Biochemist: How does a small binder grip a site that mixes greasy, aromatic strands with charged side chains and glycine-rich loops? That is the problem posed by this Nudix hydrolase domain-containing protein.

The target: MKKVNVTYALLYDKTNEKILMVKNKGMNGSYYTLPGGAVKLGETLEEAVIREVKEETGLHITVNGICYISEAFFEERGHHAIFFNFLGEIIGGETNISRPKEIEEITWMELHRAAPHLRIPEHLLNIVQSKETVPYFFNGTIAHQSS

The starting binder, an 82-residue minibinder: GKYTAEEVFNLYMALQMLDELYKILKDADDEDYSDYLSDKGVVRDPEEDKKKIDAMSDEELKAYGDELEAKKDALNALIAAQ

Co-folded model of the target and the binder:
């Protein structure tokens, strides 16, 4: 199977109990996801999620660890997707649809309404609401030796 | 053949995951895929659509399940053309 690493950002406004959602244009209708996307060659997971959030929403974020990891097998074409869901914090920027051909809307959605769109099991909602994480860290690059 | 409401809802959600996978693969390659995107204004709402699916007759479940399988097959064919 071909492995595909995917990153998403949970940008949760605890005061208003809302999470940032992206309404994607799809082949079979529009659908909501968290902001994020594929990890590109040469990127860390952290670099990918920060880049994707900026490209999709105009927002600048930091990440504070992994809230949850999910995975799926797409057996027909043989893909194995691993989704890394980071807890993020907005540190700047203004909401802007930077890819209007692909993204129809950016909206703050109540968490209980977002969960069905995200296929989040009900028991994981408490983890999101509590902003619980496991640590993420980048362990560095092993450099090519100069001679 | 035939589907329960739960099976049709699972197909419905699986189709969303396939739409998501297609976007992920195209974005990973920096490819423009906007020509394949629907302009029909259909908005998928799993909560509302689950209510509609739960209210379907056996004949409606079969018809909708067959439709979802056909959309899944078409999307998988596009992924394979990559």
């Amino acid at each position: 199977m071909k492995k595909v690493n995917v990153t998403y950002a949970l940008l949760y406004d605890k005061t208003n109990e809302k999470i940032l959602m992206v309404k994607n244009k799809g082949m079979n209708g529009s659908y909501y996801t968290l902001p994020g996307g594929a990890v590109k060659l040469g990127e860390t997971l952290e670099e990918a999620v920060i880049r994707e959030v900026k490209e999709e929403t105009g927002l600048h974020i930091t990440v504070n660890g992994i809230c949850y990891i999910s995975e799926a097998f797409f057996e027909e074409r043989g893909h194995h997707a691993i989704f890394f869901n980071f807890l993020g914090e907005i540190i700047g920027g203004e909401t802007n649809i930077s890819r209007p051909k692909e993204i129809e809307e950016i909206t703050w959605m109540e968490l209980h309404r977002a969960a069905p769109h995200l296929r989040i099991p009900e028991h994981l909602l408490n983890i999101v609401q509590s902003k619980e994480t496991v640590p993420y860290f980048f362990n560095g690059t092993i450099a090519h030796q100069s001679s | 053949g035939k589907y329960t409401a739960e099976e049709v809802f699972n197909l419905y959600m699986a189709l969303q995951m396939l739409d998501e996978l297609y976007k992920i693969l195209k974005d990973a390659d920096d490819e423009d895929y906007s020509d394949y995107l629907s302009d029909k204004g259909v908005v998928r709402d799993p909560e509302e659509d689950k209510k509609k699916i739960d209210a379907m007759s056996d004949e409606e479940l079969k018809a909708y399940g067959d439709e979802l399988e056909a959309k899944k097959d078409a999307l998988n064919a596009l992924i394979a053309a990559q």

Structural biologist: It needs both nonpolar packing and polar partners. Every structure and binding effect here is a computational prediction, with nothing measured. The binder's first helix lies across the target's strands, its long loop follows the target's K25 to S30 loop, and its third helix reaches target M27, E76 and R77.

Biochemist: The starting binder is the current lead. Would M17->F with E20->Y, in its first helix, compromise its hold?

Structural biologist: Yes, the predicted hold weakens. F17 keeps methionine's contacts with target F74 and R119 and adds A72 and F83. Y20 still hydrogen-bonds to target Y8 and packs against Y31 and T33. But the binder shifts, and its L21 leaves target H79, so the rings may fit only at their neighbours' expense.

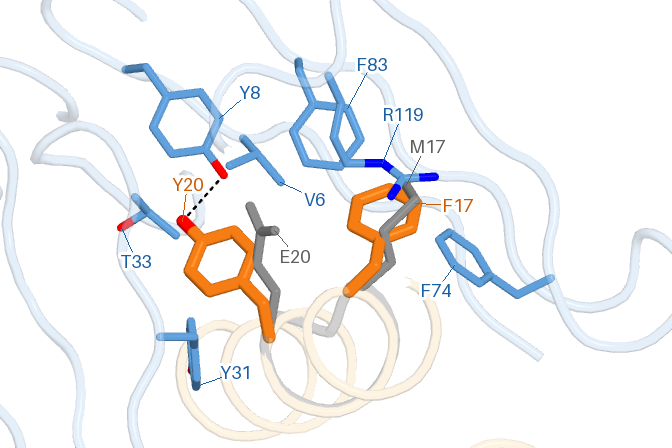
M17->F and E20->Y near target Y8, Y31, F74 and F83, with old side chains gray, new ones orange and target residues blue. These views use one predicted model apiece and draw its polar contacts as dashes; the text counts only contacts that most of the models share.

Biochemist: Is the interaction likely to be reinforced by D19->F with Y22->P?

Structural biologist: No, likely badly undermined, with no reliable pose. In the lead, D19 hydrogen-bonds to the backbone of target M27, and Y22 rests against that methionine. Phenylalanine cannot make the bond, and proline tends to break a helix; either could be responsible.

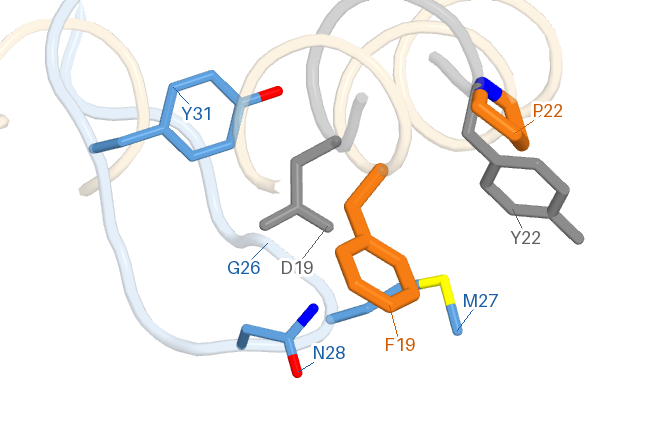
D19->F and Y22->P, laid onto the lead's pose, near target M27 and Y31.

Biochemist: Compared with the current lead, does D19->M with V43->D bind better?

Structural biologist: No, predicted binding falls sharply, and the binder finds no settled placement. Methionine gives up D19's polar tip, while aspartate puts a charge where the loop's V43 packs against target K23. A nearby lysine apparently does not guarantee that an acid helps.

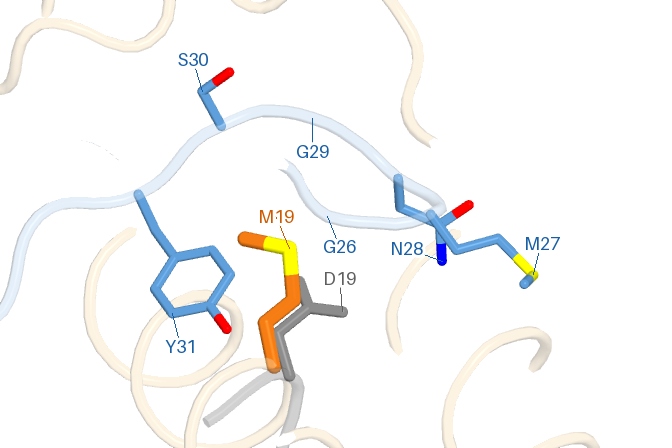
D19->M beside target G26, M27, N28 and Y31.

Biochemist: Would Q16->W with E20->W loosen the hold?

Structural biologist: Unlikely; the predicted hold stays about the same. W16 keeps glutamine's contact with target Y31 but loses its hydrogen bond to the target's H117 backbone. W20 still bonds to target Y8 and reaches F83, while binder L18 leaves target F74. Gains and losses may cancel, and the lead stays.

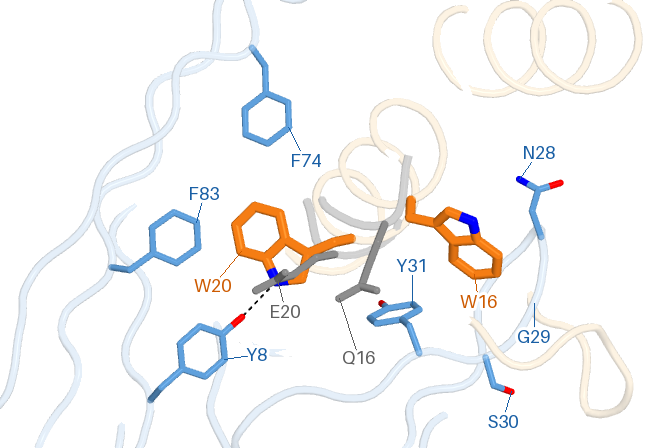
Q16->W and E20->W near target Y8, Y31 and F83.

Biochemist: Is D19->L with L75->K likely to strengthen the interaction?

Structural biologist: No, it is predicted to be much weaker, with no dependable pose. Both edits affect target M27: leucine cannot hydrogen-bond to its backbone, and lysine replaces the third helix's greasy contact with a charge. Nonpolar replacements for D19 keep faring poorly, though always alongside another edit.

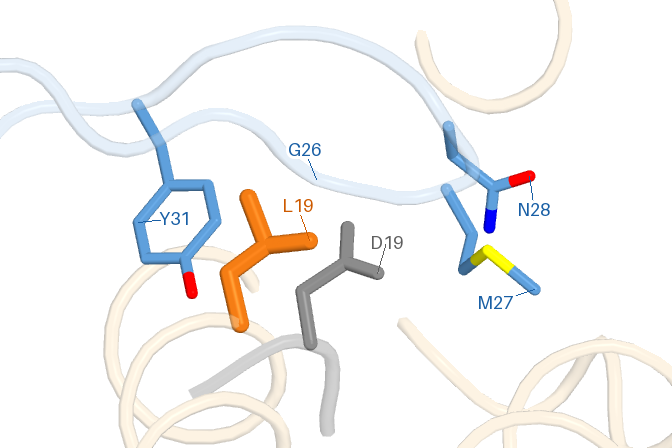
D19->L near target M27, N28 and Y31.

Biochemist: Does L18->P with N76->Q improve on the current lead?

Structural biologist: No, computed binding is far worse and the pose uncertain. Binder L18 packs against target F74, and binder N76 against target E76. Glutamine is a mild change, so I suspect the proline, which removes a backbone hydrogen-bond donor in mid-helix.

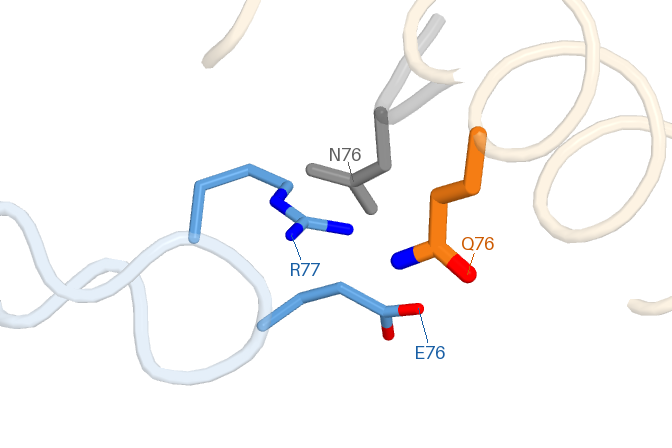
N76->Q, laid onto the lead's pose, beside target E76 and R77.

Biochemist: Would L25->F with A28->S compromise the hold?

Structural biologist: Unlikely; the modelled hold hardly changes. F25 keeps leucine's contact with target H79 and extends to V4. Position 28 goes from grazing target A38 to grazing R99 and E102. Meanwhile binder M13 and M17 leave target R119, perhaps offsetting the gain. Neither edit is kept.

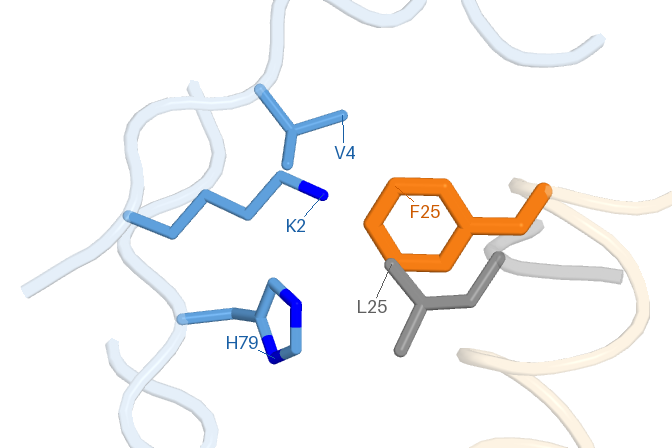
L25->F near target K2, V4 and H79.

Biochemist: Are D30->Y and N76->Y likely to reinforce the interaction?

Structural biologist: No, they likely undermine it severely, and no convincing pose emerges. The loop's D30 forms a salt bridge with target K40, which tyrosine cannot replace. The other tyrosine brings a bulky ring to the contact with target E76, possibly adding to the damage.

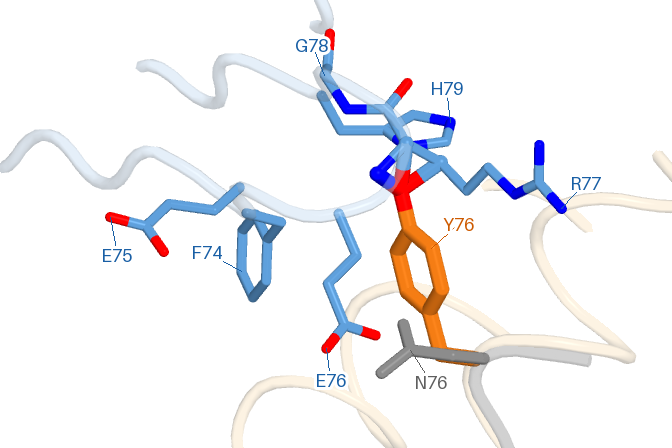
N76->Y near target F74, E76, R77 and H79.

Biochemist: How does D30->G with N76->E compare with the current lead?

Structural biologist: Predicted binding declines. G30 has no lasting contact, so the bridge to target K40 is gone, and the new glutamate sits near the target's own E76. Losing an attraction while adding a repulsion plausibly explains it.

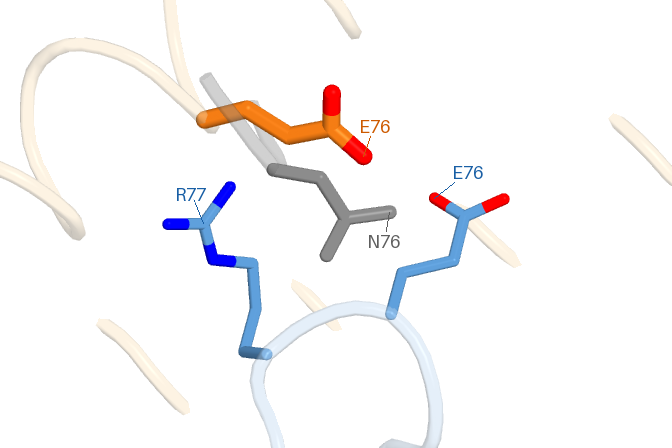
N76->E beside target E76 and R77.

Biochemist: Would L18->F with E20->V weaken the hold?

Structural biologist: Yes, it probably would. F18 packs against target F74 just as leucine does. V20 touches target Y31 but cannot keep the hydrogen bond to Y8. That loss may matter, as may valine's poor fit in helices.

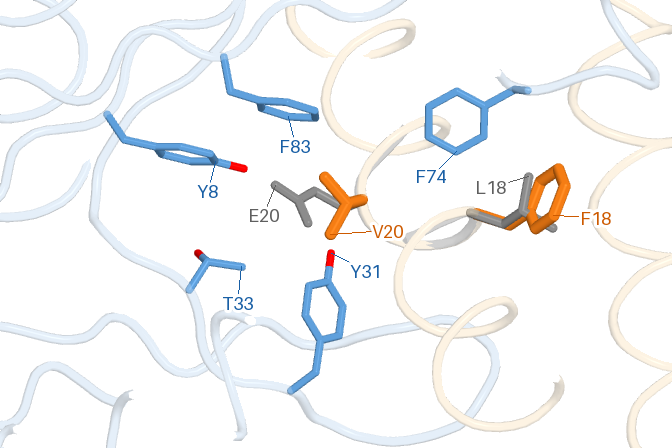
L18->F and E20->V near target Y8, Y31 and F74.

Biochemist: Is the interaction likely to be reinforced by D19->E with Y36->E?

Structural biologist: Yes, likely reinforced, and this mutant becomes the current lead. E19, one carbon longer, keeps the bond to target M27's backbone and the contact with Y31, and adds G26. E36 gives up tyrosine's packing on target M27. Binder D27 also moves clear of target E56 and E102, while binder E20 trades its bond to target Y8 for packing on Y31 and T33. The longer acid may suit this loop, but neither edit is isolated.

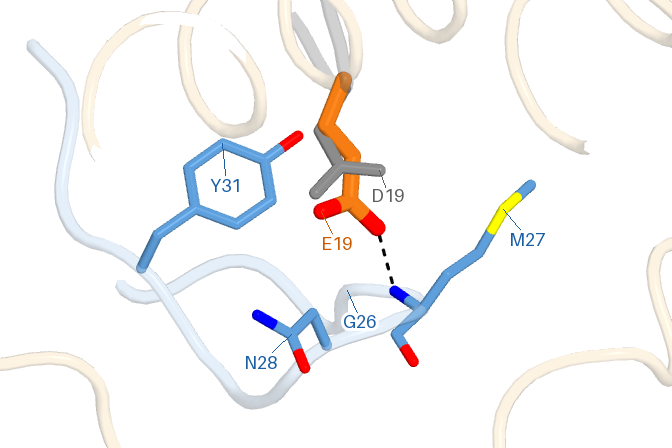
D19->E beside target G26, M27, N28 and Y31.

Biochemist: Does S34->L with V42->S, in the binder's loop, bind better than this lead?

Structural biologist: No, it is expected to bind worse. L34 reaches target E102, where serine has no stable contact. S42 retains the backbone hydrogen bond to target S30 but loses valine's packing against G29. Glycine leaves its backbone exposed, and a nonpolar cover may be valuable there.

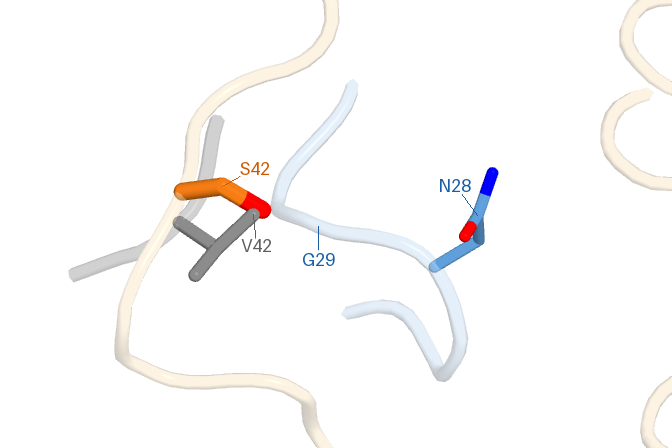
V42->S near target N28 and G29.

Biochemist: Would the binder edits K40->N and L68->Q compromise the hold?

Structural biologist: Unlikely; the predicted hold tightens, and both carry forward into the current lead. N40 just brushes target G29, where lysine has no persistent contact, and Q68 loses leucine's faint touch on target N28. These contacts explain little. The effect may be indirect, since binder E19 gains a bond to target N28's backbone and binder L37 packs against target K25.

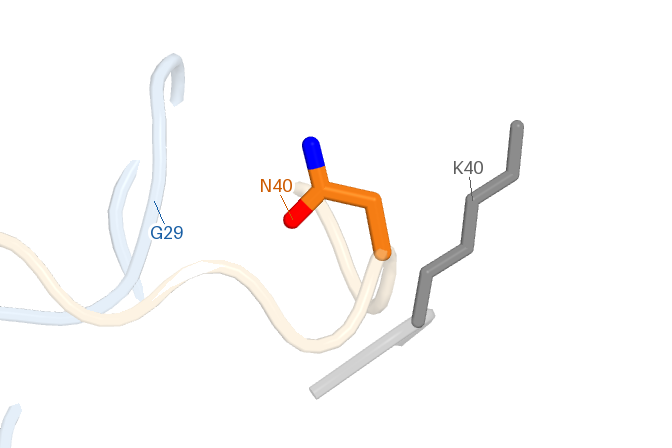
Binder K40->N near target G29.

Biochemist: Is Q16->A with Y33->G likely to strengthen the interaction?

Structural biologist: No, the prediction is much weaker. Alanine loses Q16's packing on target Y31. G33 makes a backbone hydrogen bond to target E102, which tyrosine only skims, but may leave the loop floppier. Binder M17, L18 and E19 also lose contacts with target R119, F74 and N28, respectively.

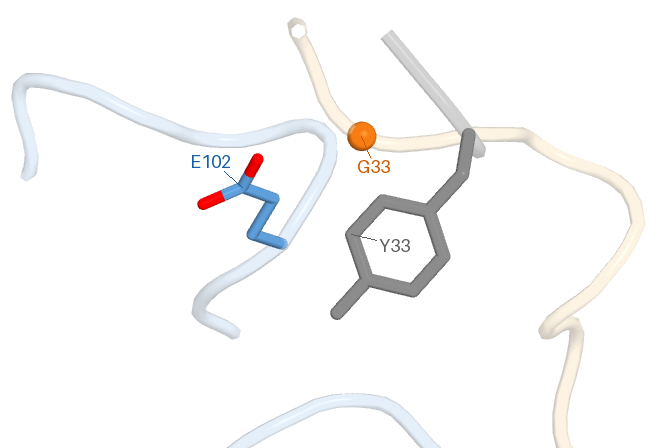
Y33->G near target E102.

Biochemist: Against the current lead, has L21->E with D27->Y improved binding?

Structural biologist: No, modelled binding drops steeply and the binder shifts. E21 still touches target F74 and H79, even hydrogen-bonding to the histidine and reaching R77, but burying a charge beside those rings is probably costly. Y27 escapes D27's repulsion from target E52, yet forfeits its salt bridge with R99 and scarcely reaches E102.

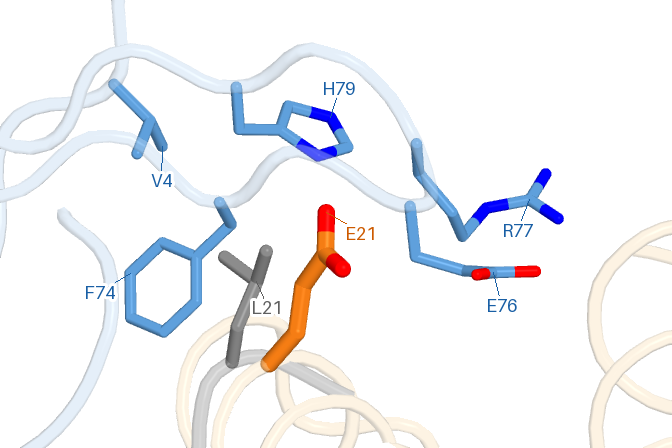
L21->E near target V4, F74, R77 and H79.

Biochemist: Would E19->Y with A28->I loosen the hold?

Structural biologist: Yes, the predicted hold loosens greatly. Y19 keeps glutamate's packing on target M27 and its bond to the N28 backbone, and I28 packs against target A38, which alanine hardly touches. The contacts do not explain this drop, though they suggest that a hydrogen bond from position 19 is not enough.

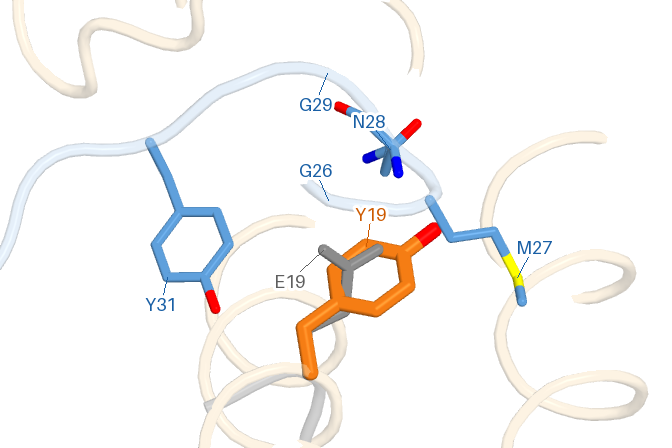
E19->Y beside target M27, N28 and Y31.

Biochemist: Are D32->W and N40->T likely to reinforce the interaction?

Structural biologist: No, they likely undermine it. W32 replaces an acid near target E102 with packing on R99 and E102, while T40 loses the slight touch on target G29. The binder's loop seems to rearrange: its S34 leaves target K101 and its L37 leaves target K25, which may outweigh the relieved repulsion.

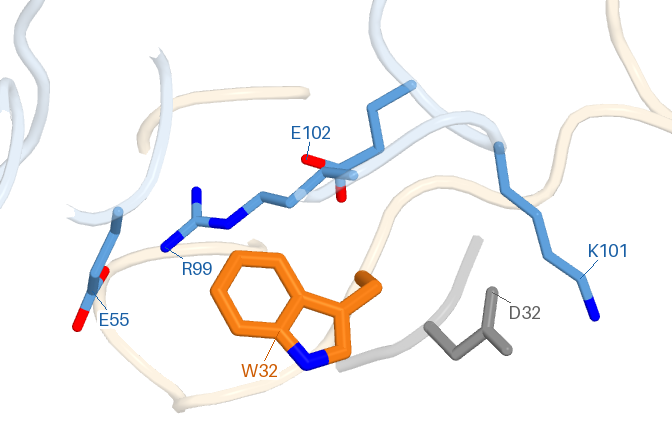
D32->W near target R99, K101 and E102.

Biochemist: Does D27->E with D30->H bind better than the current lead?

Structural biologist: No, predicted binding is far poorer, with no trustworthy pose. Binder D27 sits between an attractive target R99 and a repulsive E52, so extra length could upset the balance. Histidine, mostly neutral, is unlikely to preserve the bridge to target K40. Every mutant replacing D30 fares worse, although none changes it alone.

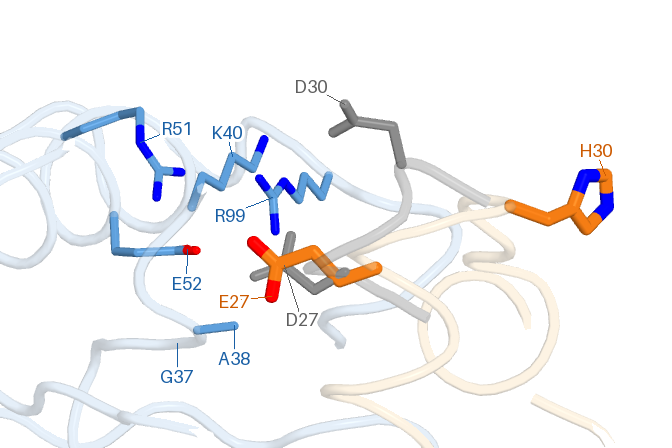
D27->E and D30->H, laid onto the lead's pose, near target K40, E52 and R99.

Biochemist: Would the binder edits L21->F and K23->R compromise the hold?

Structural biologist: Unlikely; the predicted hold tightens, and both are kept. F21 retains leucine's contacts with target F74 and H79 and extends to V4 and A81, apparently filling that nonpolar patch better. R23 preserves lysine's salt bridge with target E56. The ring shows the clearer change, but the credit belongs to the pair.

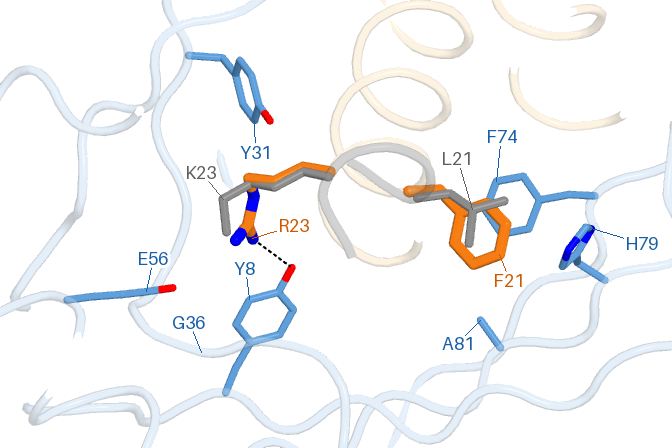
L21->F and K23->R near target E56, F74, H79 and A81.

Biochemist: Which design is best overall?

Structural biologist: That mutant, carrying D19->E, L21->F, K23->R, Y36->E, K40->N and L68->Q. Its modelled interface is confident, and it is predicted to bind far better than the start.

Its sequence: GKYTAEEVFNLYMALQMLEEFYRILKDADDEDYSDELSDNGVVRDPEEDKKKIDAMSDEELKAYGDEQEAKKDALNALIAAQ

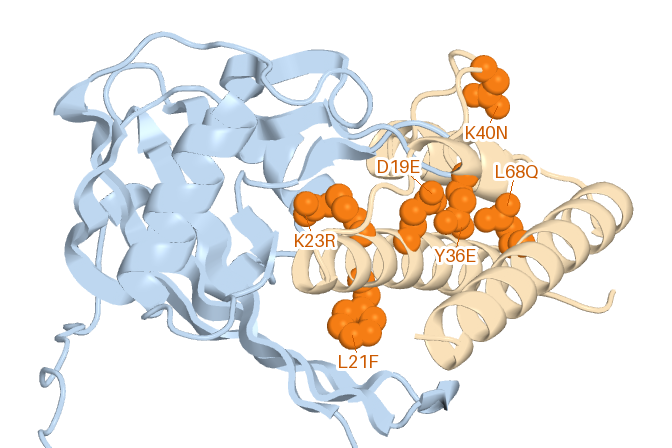
The final complex, with the target pale blue, the binder pale orange and side chains that differ from the start as orange spheres.

Biochemist: So what does this target want from a binder?

Structural biologist: With the caution that every edit comes paired, the predictions favor an unbroken first helix with a nonpolar face: binder L18, F21, I24 and L25 against target V4, V6, F74, H79 and A81. Around it they favor well-placed charges. Binder E19 hydrogen-bonds to the target's M27 and N28 backbone, binder E20 meets target Y8 and R119, binder R23 pairs with target E56, and binder D30 with target K40. Binder Y22 and L75 cover target M27, while binder S38, V42 and R44 make backbone bonds to target G26 and S30, with valine also covering G29.

The predictions disfavor helix prolines, nonpolar or aromatic residues at binder position 19, an acid at 21 or 76, and removing the acid at 30. Extra bulk often adds a local contact while contacts elsewhere disappear, so each edit has to be judged across the whole interface.